# Minibinder design against a Nocardioides DUF1643 protein

The target was a DUF1643 domain-containing protein from an unclassified Nocardioides, and the sequence used may be a single domain of it.

Target sequence: MPLDSELSLFNAPAARSGGGVYPPSVDVARAARLSEDGRYRYVLGRRWGDGLPATFVMLNPSTADAELDDPTIRRCVGFARTIGADGIHVLNLYAFRATKPEDLWKADDPVGPENDEYLARHAAAAARQCRPIIAAWGANARPARVAQVLALPGMRTALHAFGVTKHGQPRHPLYLPASARPQPWEGRP

The 64-residue minibinder began as: MKVKLTEDQAFEAIDNAWAVLEEQVPEDDRDEYFYMIAYSLMFGEEVTNPKVIKILERLVKKFQ

Predicted complex (target, then binder):
Amino acid sequence: MPLDSELSLFNAPAARSGGGVYPPSVDVARAARLSEDGRYRYVLGRRWGDGLPATFVMLNPSTADAELDDPTIRRCVGFARTIGADGIHVLNLYAFRATKPEDLWKADDPVGPENDEYLARHAAAAARQCRPIIAAWGANARPARVAQVLALPGMRTALHAFGVTKHGQPRHPLYLPASARPQPWEGRP
Amino acid sequence: MKVKLTEDQAFEAIDNAWAVLEEQVPEDDRDEYFYMIAYSLMFGEEVTNPKVIKILERLVKKFQ
């Protein structure tokens, strides 16, 4: 039973996949939750089957939206397929859309006014379904923000990471070989 | 240097990059170097750092 249907994430009809990182000859549902002004992306979803999704928490969104994949999203799809997931949910420590971390810190409110609500809802759903949450926010995360997110109910229940940087931060999907697999992670550097 | 690869080629080069970084780059610098390399391979961003260029040349050699 797909958890994301209970979160009301997917409203558009699925479209037949053209291949690429998705399984061939499947319908792919696509969604994103952006702020009204487009400056924030709180959740991105992709679904290619009826099984459970993998949930990723990264630093901040770049260009991907409801229709458009970017290389980070395509990498997440690949990792999710490898572990047997039938979808992804992508959330972030900071919801402000920026291609470079430097621009993220120039924003007045990098987190975004609704971001913790989305994080909490998705963490509770993952915990209820006993599925992992994969931390993948990289070295640029601020420790205070990491602590805030990890304190959300359900976030630590089955927390995983592919690996950690020299300072103990979970690595971003673009900075991993395809052979990387998520491992339980205690959530502290 | 500017790299022009298909996405599949870029991911293959990224998969090989860790071994090169472990061989040639001190552990403390590997995350920064990997960031520059991955961004260059994936998005074609110009790289001017001579040490990064040498690693990129090695990673993309097979796609000529």

The target site comprised P71, T72, R74 and R75 in helical structure, with D70, K100, T165, K166, R171 and L174 through A178 in loops. All structures and binding effects here were computed, and experiments would be needed to confirm them.

Each variant was compared with the parent sequence, meaning the best design up to that point. Replacements always refer to the binder.

## 1. E7Y/I14R/D28T

This variant removed acidic side chains from helices 1 and 2 and put arginine in place of a helix 1 isoleucine. The starting binder could not be placed reliably on the target, so the old residues had no known partners. What the replacements produced was weaker predicted binding. The variant also lacked a reliable placement, although losing negative charge may have suited this basic site poorly.

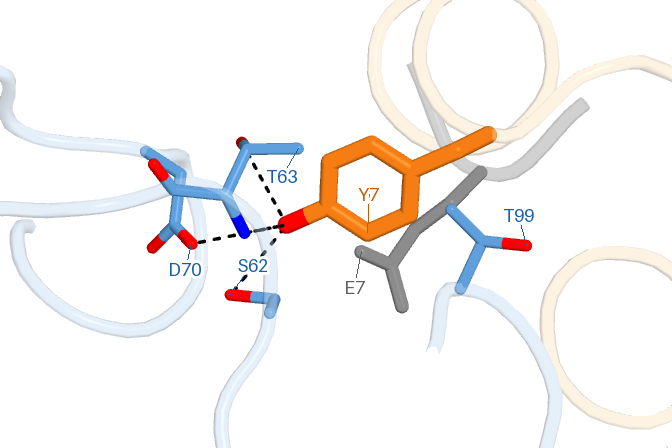
E7Y is overlaid near target S62, T63, D70 and T99, with the old side chain gray, the new one orange and target residues blue. Each close-up shows one of several predicted models, with close polar atoms joined by dashes; a bond that most other predictions lack is treated as absent in the text.

## 2. F11S/A17L/W18Y

In helix 1, F11 became small and polar, A17 grew and W18 became a smaller aromatic; none had established contacts. Predicted affinity afterward stood below that of the parent sequence. The binding mode remained uncertain, leaving no contacts to explain the decline.

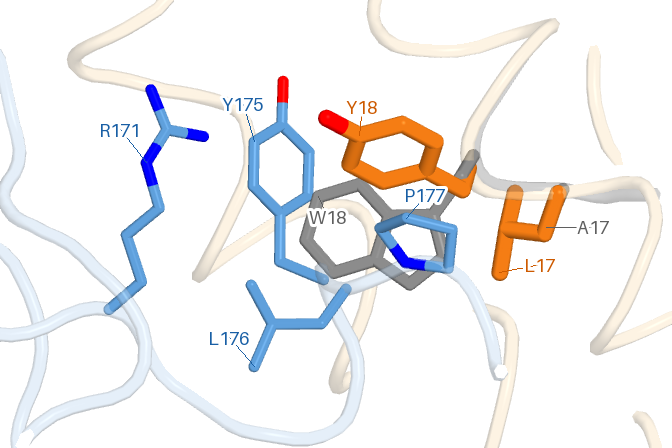
W18Y and A17L are overlaid near target R171, Y175, L176 and P177.

## 3. I14W/W18V/Y39T

These replacements shifted bulk from position 18 to 14 in helix 1 and removed a ring from helix 2, all at positions with unknown partners. Under them, computed affinity moved downward. No credible complex emerged, and the loss could not be traced to any one change.

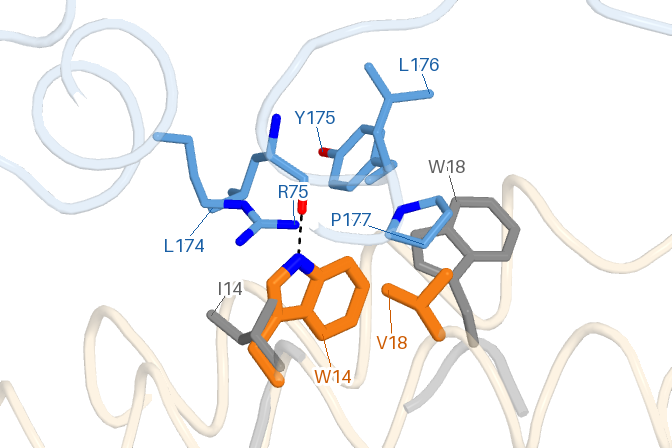
W18V and I14W are overlaid near target R75 and L174 through P177.

## 4. F11I/E23S/Y35S

F11 and E23 in helix 1 and Y35 in helix 2, all without assigned contacts, gave way to smaller residues. Per the model, this probably impaired recognition of the target. The interface stayed undefined, so the cause was unclear.

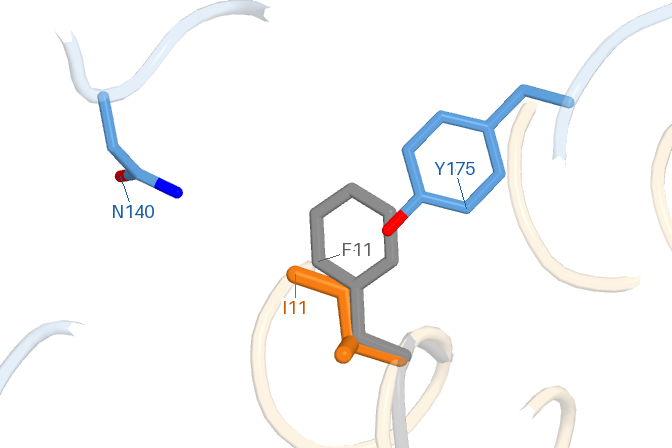
F11I is overlaid near target N140 and Y175.

## 5. Y35A

Y35 in helix 2, with no known partner, was cut back to alanine. What this produced was essentially unaltered predicted binding. Removing the ring alone did not settle the binder onto the target, and the parent sequence was retained.

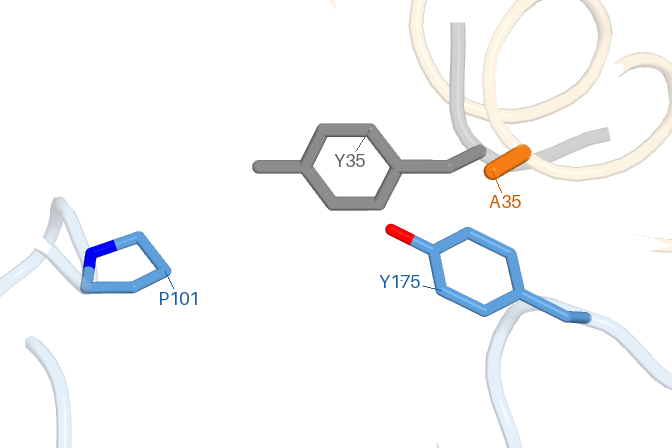
Y35A is shown with target P101 and Y175.

## 6. W18L/F34Y/Y35F

Leucine replaced W18 in helix 1, while the neighboring aromatics of helix 2 traded identities. None of the old residues had a defined contact. Modelled affinity stood below that of the parent sequence. With the orientation still unresolved, no structural explanation was available.

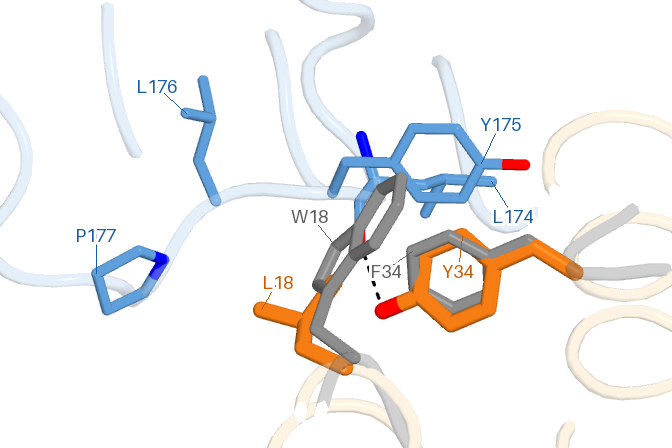
F34Y and W18L are overlaid near target L174 through P177.

## 7. F34M/Y35A/F43Y

In helix 2, the rings at 34 and 35 gave way to methionine and alanine, and F43 gained a hydroxyl. Their earlier partners were unknown. Under these replacements, predicted affinity moved sharply upward, and the variant became the parent sequence.

A defined interface appeared: M34 and A35 lay against target Y175, and Y43 against target P71 and L174. A flexible side chain beside a small one may have let the helix fit around Y175. Y35A had done little alone, so at least one of the other replacements was apparently needed.

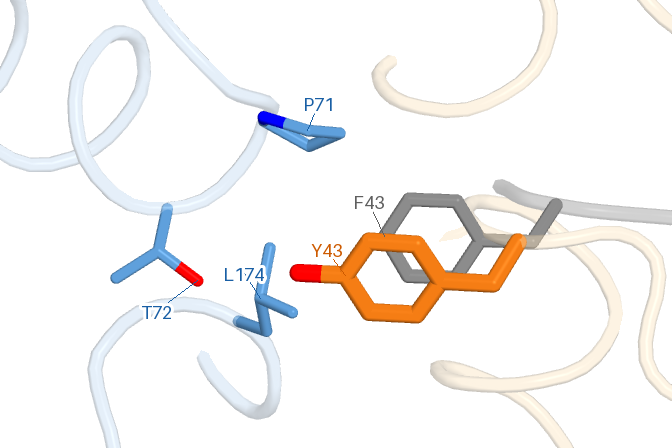
F43Y is shown with target P71, T72 and L174.

## 8. F11W/V25A

F11 in helix 1 had rested on target P71 and R75, while the loop residue V25 made no lasting contact. Per the model, F11W/V25A probably enhanced recognition, and both replacements were carried forward.

W11 met target R75 and L174, while A25 remained uninvolved. Elsewhere, binder D28 exchanged a backbone hydrogen bond to target K166 for a salt bridge, binder Y39 reached target L174, and binder Y43 hydrogen-bonded to the backbone of target T72. The broader indole plausibly covered more of the site, though its effect was not separated from that of V25A.

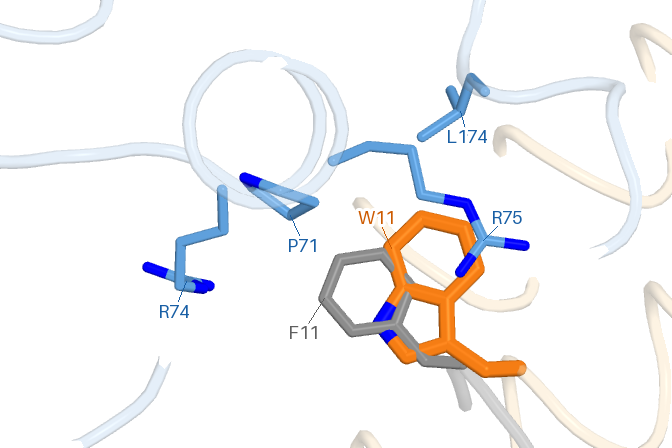
F11W is shown with target P71, R74, R75 and L174.

## 9. A10G

This replacement removed the methyl group of A10, a helix 1 residue with no persistent target contact. What it produced was tighter predicted binding, and it joined the parent sequence.

G10 did not engage the target either, but neighboring W11 gained contact with target P71. Glycine usually destabilizes helices; here the extra room or flexibility may have helped the tryptophan settle.

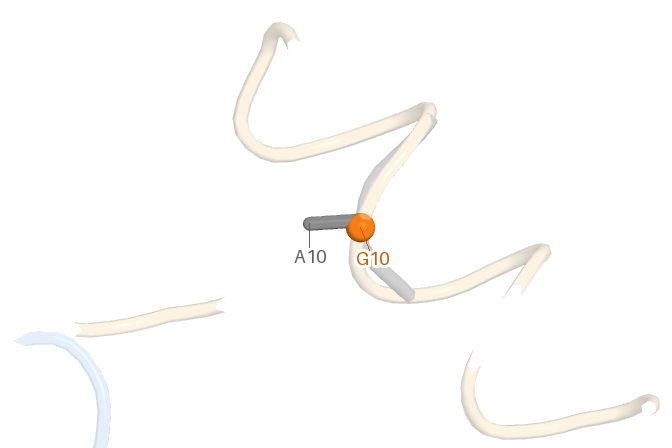
A10G is shown, with no target residue near enough to be drawn.

## 10. A38E

A38 in helix 2, nestled against target L174 and Y175, became glutamate. Predicted affinity then stood far below that of the parent sequence. The binder lost its defined placement, probably because a long, charged side chain could not fit into a close, largely nonpolar contact.

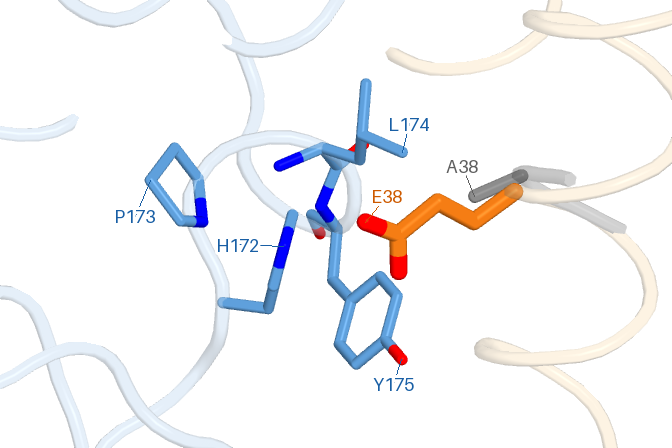
A38E is overlaid near target H172, P173, L174 and Y175.

## 11. A35F/Y39F

Both helix 2 positions became phenylalanine. A35 had touched target Y175, and Y39 had touched target L174 and Y175. Under these replacements, computed affinity moved steeply downward.

F35 lay against target P101 instead, and F39 kept only L174, so both positions lost Y175. Added bulk at 35 may have disturbed the fit, but the missing hydroxyl at 39 could also have mattered.

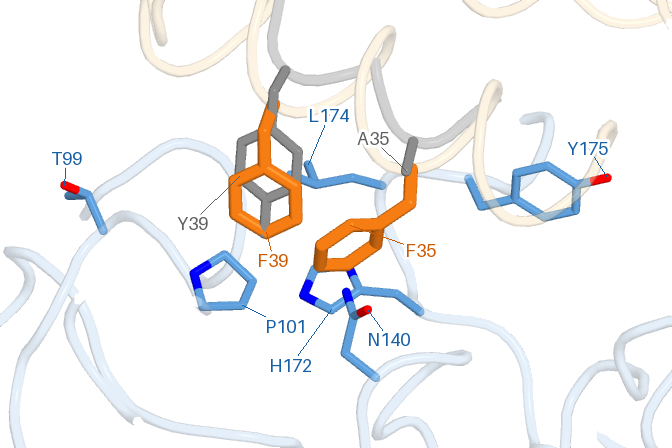
Y39F and A35F are shown with target P101, H172, L174 and Y175.

## 12. I14P/M34L/M42S

I14 in helix 1 had only grazed target R75 and L174 through L176. In helix 2, M34 had contacted target Y175, and M42 target P71 and L174. Per the model, I14P/M34L/M42S probably impaired recognition severely.

No dependable complex remained. Proline could have disrupted helix 1, branched leucine could have fitted Y175 poorly, and serine offered little nonpolar surface; the variant did not distinguish these explanations.

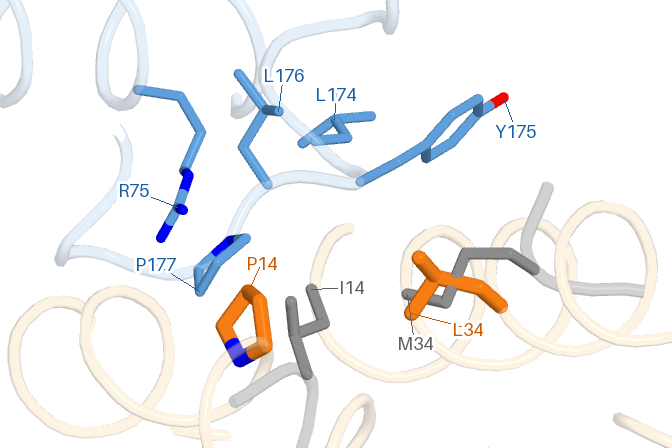
I14P and M34L are shown with target R75 and L174 through P177.

## 13. D31P

Proline replaced D31 in helix 2, which had touched target T165, hydrogen-bonded to the K166 backbone and formed a salt bridge with R171. What this produced was much weaker predicted binding.

The binder could no longer be positioned with confidence. Losing the carboxylate probably removed a polar anchor, and proline may also have strained the helix.

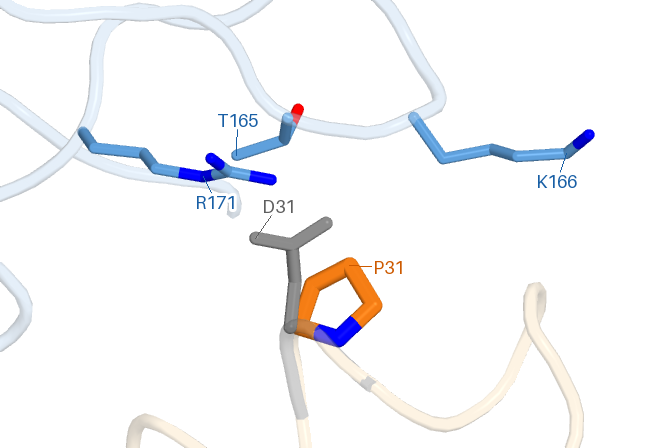
D31P is overlaid near target T165, K166 and R171.

## 14. W11F/D31E/M34F

This variant restored phenylalanine at 11 and 34 and lengthened the acid at 31. W11 had covered target P71, R75 and L174; D31 had engaged T165, K166 and R171; and M34 had met Y175. Modelled affinity stood far below that of the parent sequence.

The interface became undefined. F11 had been compatible with a bound complex in variant 7, which cast more suspicion on the longer reach of E31 or the rigid ring of F34, though neither was tested alone.

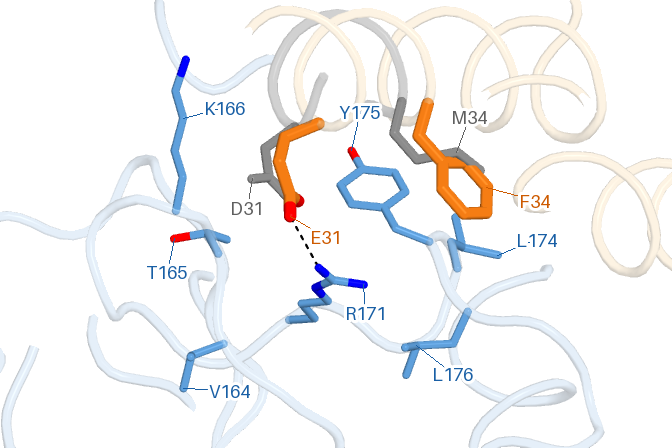
D31E and M34F are shown with target T165, K166, R171 and Y175.

## 15. Y39E

Y39 in helix 2, whose ring lay against target L174 and Y175, became glutamate. Under this replacement, predicted affinity moved upward, and it was kept.

E39 hydrogen-bonded to target Y175. That bond apparently outweighed the lost ring packing, and the negative charge may have suited the basic site. Unlike neighboring position 38, this position seemed to have room for a carboxylate.

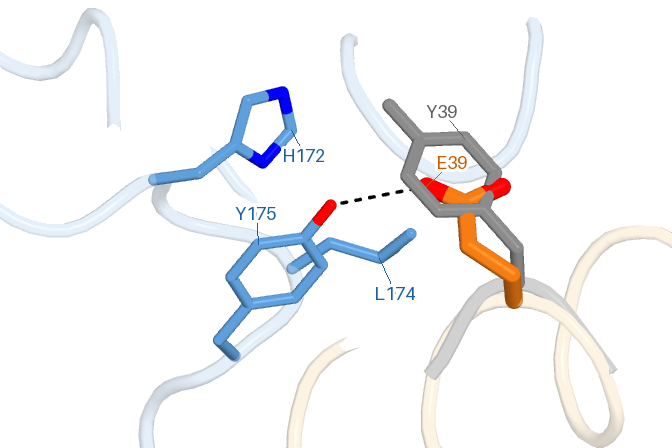
Y39E is shown with target H172, L174 and Y175.

## What the predictions favored

The best design was A10G/F11W/V25A/F34M/Y35A/Y39E/F43Y, with a confidently modelled interface and far stronger predicted binding than the start.

Final sequence: MKVKLTEDQGWEAIDNAWAVLEEQAPEDDRDEYMAMIAESLMYGEEVTNPKVIKILERLVKKFQ

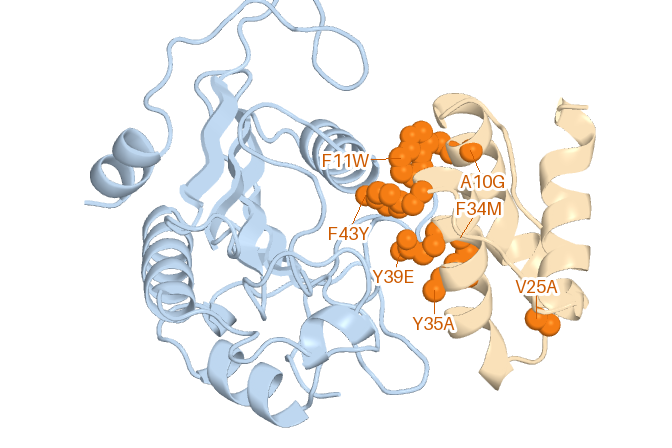
The final complex shows the target in pale blue, the binder in pale orange and the replaced side chains as orange spheres.

The predictions favored close packing around target P71, L174 and Y175. Binder W11 and M42 covered P71 and L174, as did Y43, which also hydrogen-bonded to target D70 and T72. Target Y175 was surrounded by flexible M34, small A35 and A38, and hydrogen-bonding E39. Binder W18 bonded to its backbone and rested on target R171. Glycine at binder position 10 seemed to help indirectly.

Acidic binder residues matched the target's arginines: E7 paired with R74, D15 with R75 and D31 with R171. D15 also met target P177 and the A178 backbone, while D28 lay against target K166.

The clearest changes to avoid were glutamate at 38 and proline at 31. Less certainly, because they came in combinations, the predictions also disfavored aromatic rings at 34 and 35, proline at 14, serine at 42 and shrinking W18.